User: The target is a glutaredoxin domain-containing protein from Flavobacteriales.

Target sequence: MKYELYVGENCHDCKKVCRTIVEMRLDIPVKNIDKGEIPPIDLFIFPALITTDGDLKAYGMDIVHFLKDQRNKAPRLSIFHRLMNFVREHC

Starting minibinder: MSYLVEAYAKRYESREGERYMFQLIFINKETGKVVRAAMGGSSLEEVKELLRRFSRKYNLGLSEEEVERIIEIALENQNRTVEIDIDN

A model of the two together, with the target as the first chain:
């Protein structure tokens, strides 16, 4: 699942969410509408976490909770698959 | 004007308090033109005002009754996408 974060200039919650993305080492592009980035849907709330096809997943500080919940669902399976593939190829 | 509205909504408790999230797709039944918006807030009045702004921006012509109906039906069916017929 690929996400994009839409932010605006001088947005306090946007800065906090961007910091969280960096701290969690997430590969989520940050797009600033005040610098000409055009979201795939009209957004009336910021910051907004949306999928590349325009599905809103979370906004504001709720993005932090959403990202932590997604990490809890995904990382274990991803790590397991990579470890099993590595063992097969090298052992 | 006649629209098919695909609406997804939820009301939920966040650490920031009660929250509303709406995703709306308006499809003009005559032309097939599509406009999409995401809106939210901590009260239904905030969401209603955002929907009024969206309606004005795209000349949708939604009455107050239609704004109320869209929000009510979407929340009655929250966490599922529903289709709402708007005929003017």
């Amino acid at each position: 699942m690929k996400y994009e974060l839409y932010v605006g200039e001088n947005c306090h919650d946007c800065k906090k969410v961007c910091r969280t993305i960096v701290e969690m080492r997430l590969d989520i592009p940050v797009k600033n509408i005040d610098k000409g980035e055009i979201p795939p849907i009209d957004l009336f709330i910021f910051p907004a976490l949306i999928t590349t096809d325009g599905d809103l997943k979370a906004y504001g500080m709720d993005i932090v909770h959403f990202l932590k919940d997604q990490r809890n669902k995904a990382p274990r399976l991803s790590i397991f698959h990579r470890l099993m593939n590595f063992v097969r190829e090298h052992c | 004007m006649s629209y098919l509205v695909e609406a997804y909504a939820k009301r939920y408790e966040s650490r920031e308090g009660e929250r509303y999230m709406f995703q709306l797709i308006f499809i003009n039944k005559e032309t097939g033109k599509v406009v999409r918006a995401a809106m939210g807030g901590s009260s239904l009045e905030e969401v209603k005002e955002l929907l009024r702004r969206f309606s004005r921006k795209y000349n949708l012509g939604l009455s107050e009754e239609e704004v109320e109906r869209i929000i009510e039906i979407a929340l009655e069916n929250q966490n599922r996408t529903v289709e709402i017929d708007i005929d003017n």

Expert: All structures and effects on binding described here come from modeling and have not been tested experimentally.

User: What do Y12L, R36M, A38D and L50D do to the starting design?

Expert: They are predicted to be severely damaging, leaving no reliable bound structure. Originally, binder Tyr12 hydrogen-bonds to target Asp62, while binder Arg36 and Ala38 pair backbones with the target's Asp42 loop. Leucine cannot supply Tyr12's bond, and aspartate probably suits binder position 50 poorly, beside target Phe44. The starting design remains the reference.

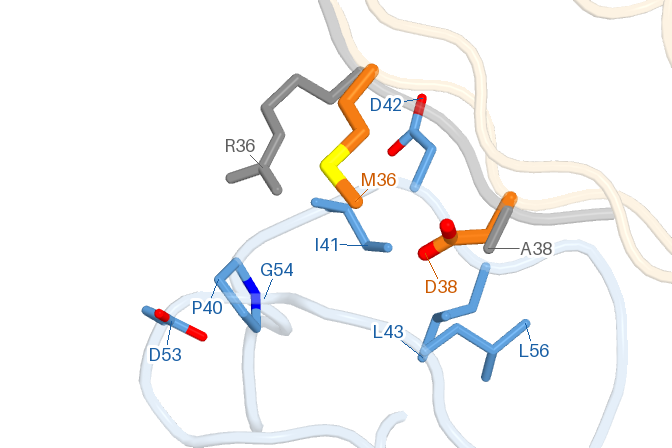
R36M and A38D overlaid on the reference pose near target Ile41, Asp42 and Leu56, with old side chains gray, new ones orange and target residues blue. Each close-up shows one of several predicted models, with close polar atoms joined by dashes; the description keeps to bonds found in a majority of the models.

User: How about Y12R, S14A, Q23E and A38E?

Expert: This candidate is predicted to impair binding greatly, and its placement is uncertain. Alanine lacks the hydroxyl that binder Ser14 offers target Asp62. Glutamate also cannot donate a hydrogen bond to the target's Leu56 backbone, as binder Gln23 may do.

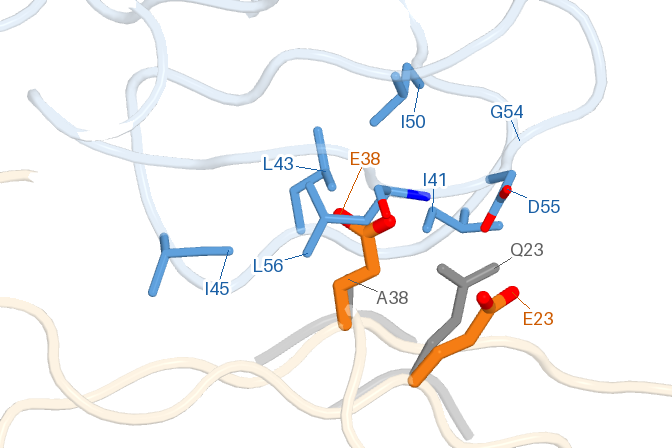
A38E and Q23E overlaid on the reference pose near target Leu43, Asp55 and Leu56.

User: And S14R with G40Y?

Expert: The pair is predicted to be highly deleterious, with no dependable pose. Binder Gly40 only grazes target Ile45 and Tyr59, so a ring there may crowd them, though the serine replacement could contribute.

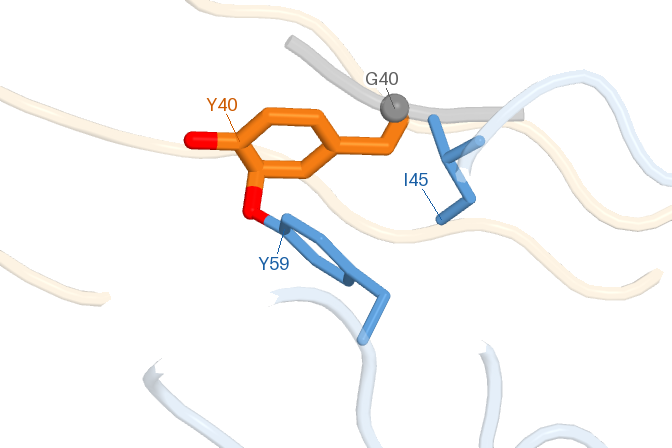
G40Y beside target Ile45 and Tyr59.

User: What about A38L and Y58D?

Expert: These are also predicted to be very damaging, and no clear complex emerges. Binder Tyr58 hydrogen-bonds to target Asp42, which aspartate would probably repel. The effect of leucine, replacing an alanine against target Leu56, cannot be separated out.

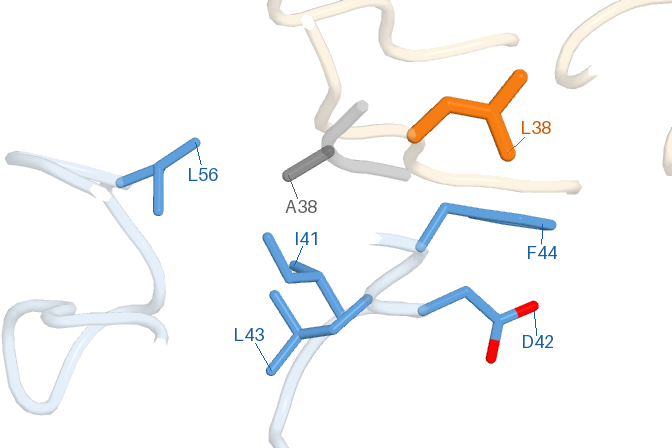
A38L overlaid on the reference pose near target Asp42, Phe44 and Leu56.

User: How do R19G, M21E, F54I and Y58R fare?

Expert: They are predicted to impair binding sharply, leaving the pose unresolved. Binder Arg19 and Met21 normally rest against target Tyr59, and binder Phe54 against target Phe44. Removing a side chain and charging another may spoil the Tyr59 patch.

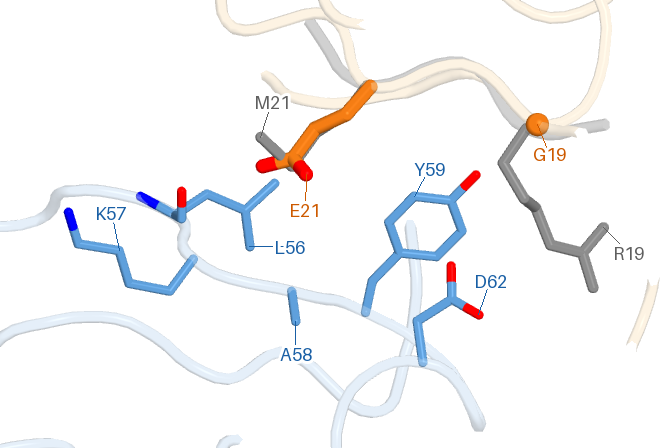
M21E and R19G overlaid on the reference pose near target Leu56, Tyr59 and Asp62.

User: What happens with S14R, Q23K, G41W and Y58N?

Expert: The set is predicted to be deleterious. Binder Arg14 and Lys23 form salt bridges with target Asp62 and Asp55, respectively, and binder Asn58 still bonds to target Asp42. However, binder positions 23 and 41 lose their hydrogen bonds to target Leu56 and Tyr59, and binder Glu16 leaves target Met61. The new charge pairs apparently cannot compensate.

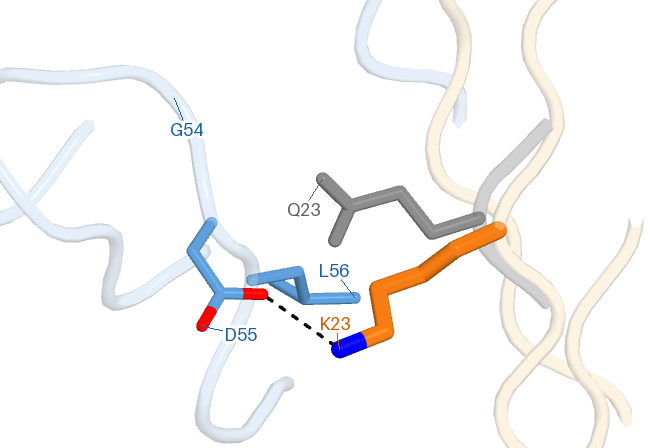
Q23K beside target Gly54, Asp55 and Leu56.

User: Suppose the substitutions are E16V, M21E, A37E and M39Y?

Expert: That is predicted to be strongly damaging, with no trustworthy binding geometry. Binder Ala37 and Met39 lie against target Phe44, where a charge and a rigid ring may fit badly. Binder Met21 also becomes charged beside target Leu56.

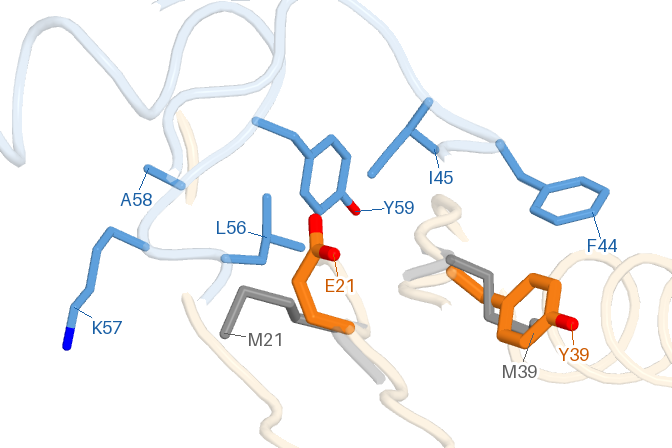
M21E and M39Y overlaid on the reference pose near target Phe44, Leu56 and Tyr59.

User: And R15K, R19I, Y20L and L50V?

Expert: Despite some conservative swaps, they are predicted to impair binding severely. Binder Arg15 touches target His65, binder Arg19 and Tyr20 engage target Tyr59, and binder Leu50 meets target Phe44. Shorter side chains might loosen these patches, but without a credible pose the cause is unclear.

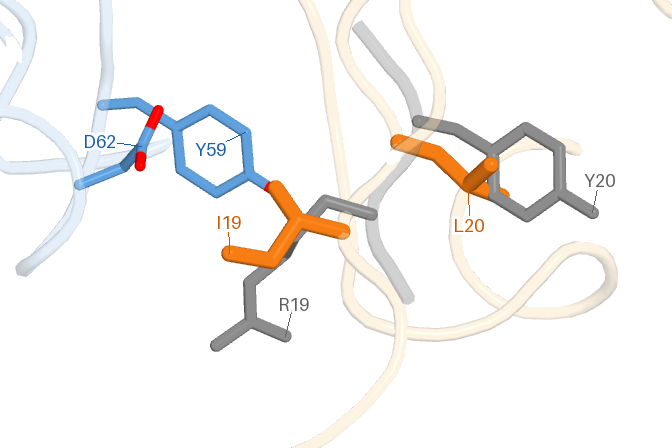
R19I and Y20L beside target Tyr59 and Asp62.

User: What of R36V, M39D, G41A and L50I?

Expert: This combination is predicted to be very deleterious and cannot be placed reliably. Valine may not reach target Ile41 as binder Arg36 does, and aspartate is probably a poor substitute for binder Met39 against target Phe44.

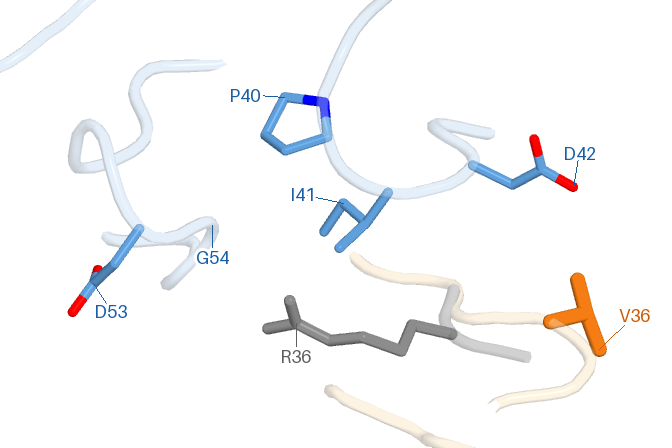
R36V overlaid on the reference pose near target Ile41, Asp42 and Asp53.

User: How does M1K with M21E compare?

Expert: It is predicted to be damaging. Binder position 1 makes no lasting target contact either way, while binder Glu21 still lies against target Leu56 and Tyr59. The likely cost is a carboxylate on a nonpolar surface that suits methionine.

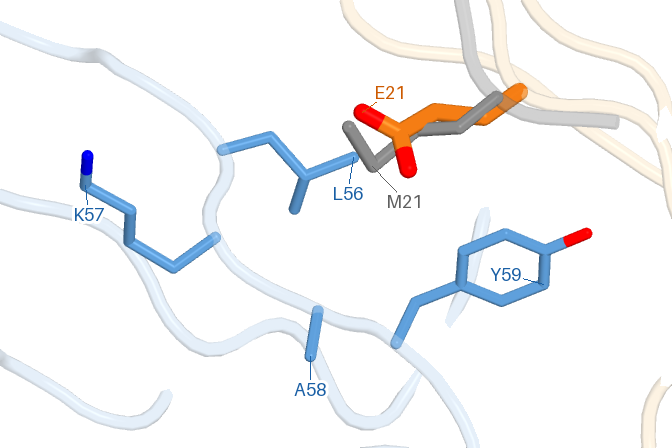
M21E beside target Leu56 and Tyr59.

User: What about E16V and Y58N?

Expert: Together they are predicted to be neutral, so the reference stays. Binder Asn58 preserves the hydrogen bond to target Asp42, and binder Phe54 and Lys57 now pack against that aspartate. Binder Arg36 gains a bond to the target's Asp53 backbone. These gains may offset binder Val16 leaving target Met61 and binder Ser14 releasing target Asp62.

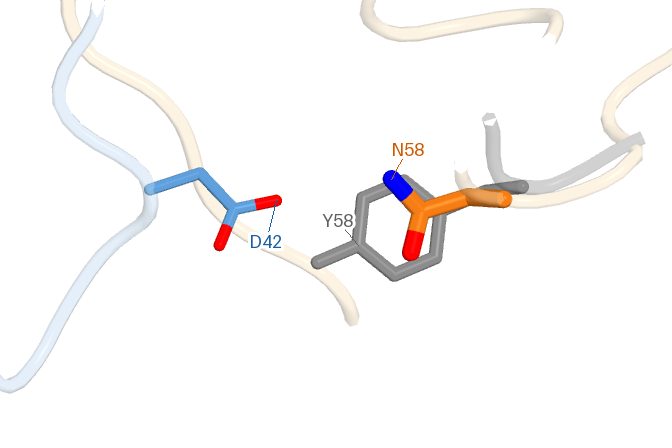
Y58N beside target Asp42.

User: And R53K with F54M?

Expert: The pair is predicted to be highly beneficial and becomes the reference. Both binder helix positions pack against target Phe44 before and after, so the contacts do not explain the gain. Flexible methionine may fit the ring better, but neither substitution is tested alone.

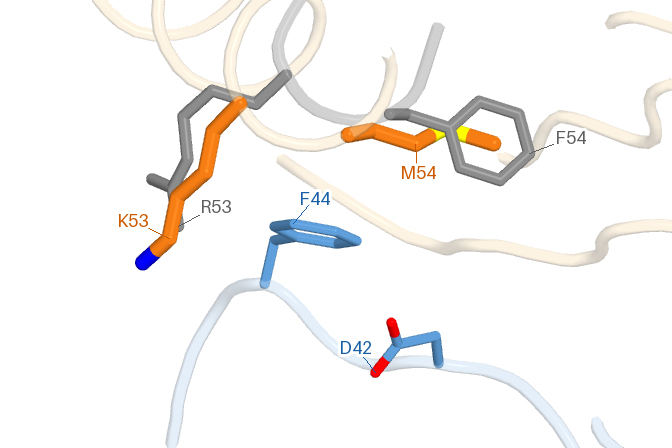
F54M and R53K beside target Asp42 and Phe44.

User: What do E6R, R19E, M21L and K33E do to that reference?

Expert: They are predicted to impair binding heavily, with no settled pose. Binder Arg19 lies near target Asp62, so reversing its charge may cause repulsion. Branched leucine could also fit target Leu56 differently from binder Met21. Binder positions 6 and 33 have no regular target contact in the reference.

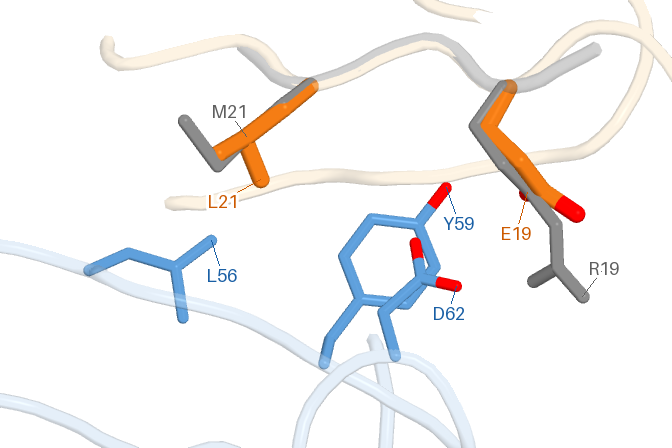
M21L and R19E overlaid on the reference pose near target Leu56, Tyr59 and Asp62.

User: How about S14Q, Y20V, M39A and G41A?

Expert: This candidate is predicted to be severely deleterious, and its pose is indeterminate. Alanine removes most of the side chain that binder Met39 lays against target Phe44. Changing binder Tyr20 and Gly41 might also shift their backbone bonds to target Tyr59.

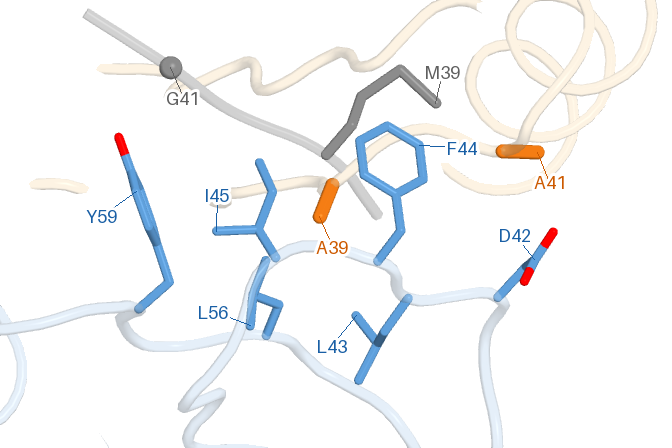
M39A and G41A near target Phe44, Ile45 and Tyr59.

User: And Y12E, Y20R, G41D and M54R?

Expert: They are predicted to be greatly damaging, without a convincing complex. Glutamate at binder position 12 would face target Asp62, plausibly turning a hydrogen bond into repulsion. The others add charges at binder positions contacting target Tyr59 and Phe44.

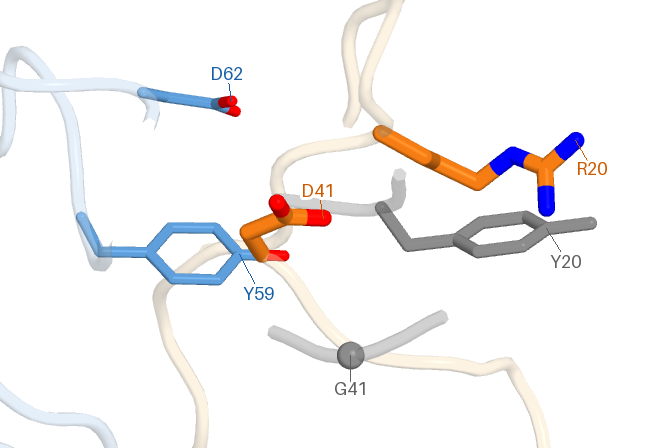
G41D and Y20R overlaid on the reference pose near target Tyr59 and Asp62.

User: What happens with G40A and K53Q?

Expert: These are predicted to impair binding substantially. Binder Ala40 now presses against target Ile45 and Tyr59, but binder Tyr20 loses its backbone bond to Tyr59. As with G40Y, a side chain here may wedge the partners apart. Binder Gln53 also gives up most of lysine's contact with target Phe44, so either substitution could be responsible.

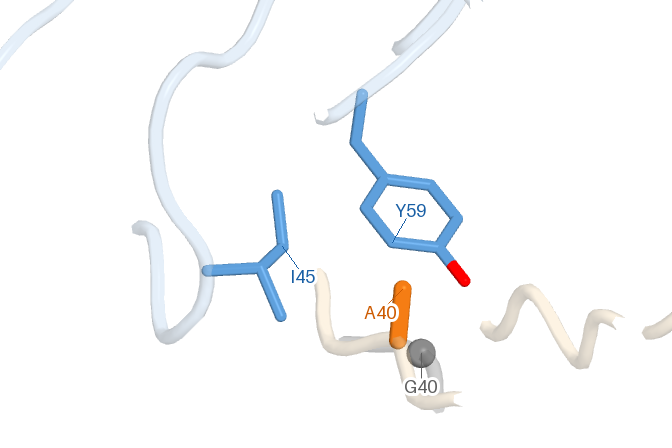
G40A beside target Ile45 and Tyr59.

User: What about E18I, V35I, A38R and D87N?

Expert: The set is predicted to be advantageous and becomes the reference. Binder Arg38 keeps alanine's backbone pairing with target Asp42 and Phe44 and its contact with Leu56. It also reaches target Ile41 and Leu43 and hydrogen-bonds to the Gly54 backbone, while binder Arg36 gains a bond to the target's Asp53 backbone. Arginine's long nonpolar stem and hydrogen-donating tip may supply what aspartate, glutamate and leucine cannot. The other substituted residues make no persistent target contact, though they could help indirectly.

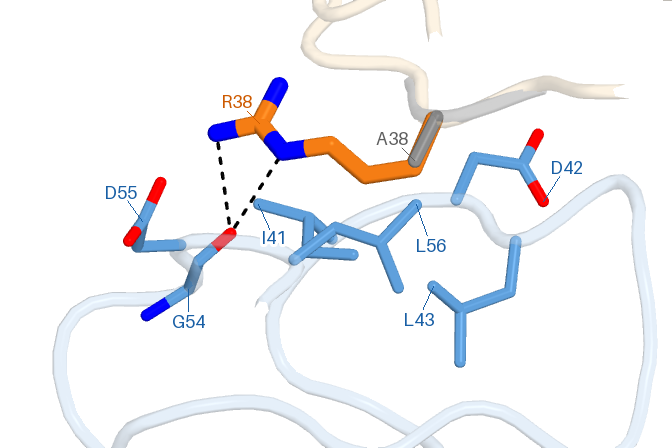
A38R beside target Ile41, Leu43, Gly54 and Leu56.

User: And Y12W, Q23E, L50I and Y58F?

Expert: They are predicted to be strongly deleterious, with no reliable pose, and are not kept. Binder Tyr12 and Tyr58 lose the hydroxyls that can bond to target Asp62 and Asp42. Binder Gln23, which bonds to target Asp55 and Leu56, becomes an acid that probably repels Asp55.

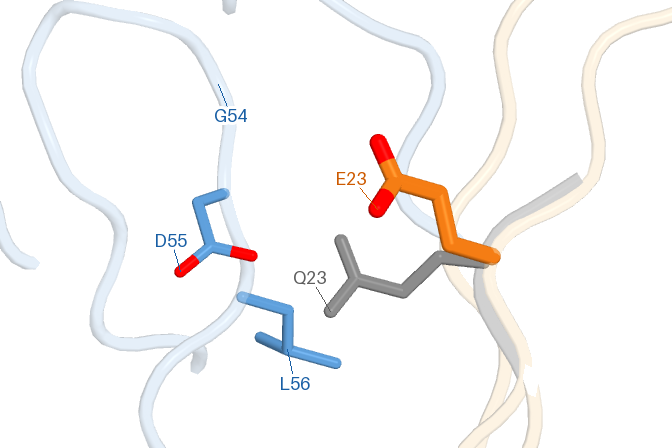
Q23E overlaid on the reference pose near target Gly54, Asp55 and Leu56.

User: Which design comes out best?

Expert: The one carrying E18I, V35I, A38R, R53K, F54M and D87N. It is predicted to bind far better than the start, with a confidently modeled interface.

Final sequence: MSYLVEAYAKRYESREGIRYMFQLIFINKETGKVIRARMGGSSLEEVKELLRKMSRKYNLGLSEEEVERIIEIALENQNRTVEIDINN

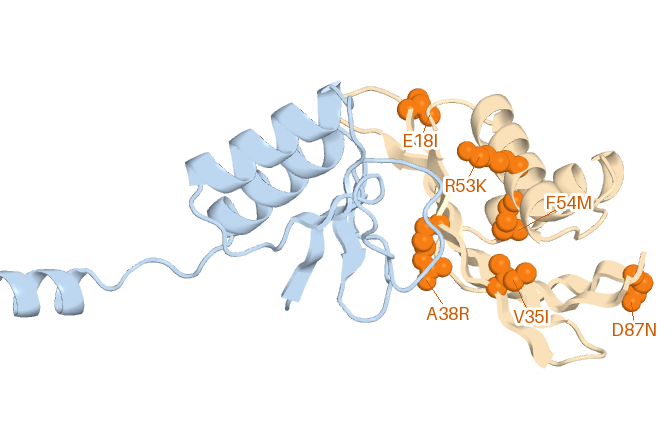
The final complex, with the target pale blue, the binder pale orange and side chains that differ from the start as orange spheres.

User: What does this target want from a binder?

Expert: The predictions favor a strand that pairs with the backbone of target Asp42 and Phe44 through binder positions 36 and 38, with arginine at 38 reaching across nearby nonpolar residues. Target Phe44 is best surrounded by the binder's Ala37, Met39, Leu50, Lys53 and Met54. Binder Met21 covers target Leu56 and Tyr59, while binder Tyr20 and Gly41 hold Tyr59 through their backbones.

The target's aspartates favor hydrogen-bond donors or positive partners. Asp62 takes binder Tyr12, Ser14 and Arg19, Asp55 takes binder Gln23, and Asp69 takes binder Arg15. Asp42 takes binder Lys57 and Tyr58, where asparagine also appears tolerated.

The predictions disfavor acids facing those aspartates or the nonpolar patches, side chains at binder position 40, and salt bridges gained at the expense of backbone hydrogen bonds. Because every candidate combines substitutions, these individual preferences remain inferences.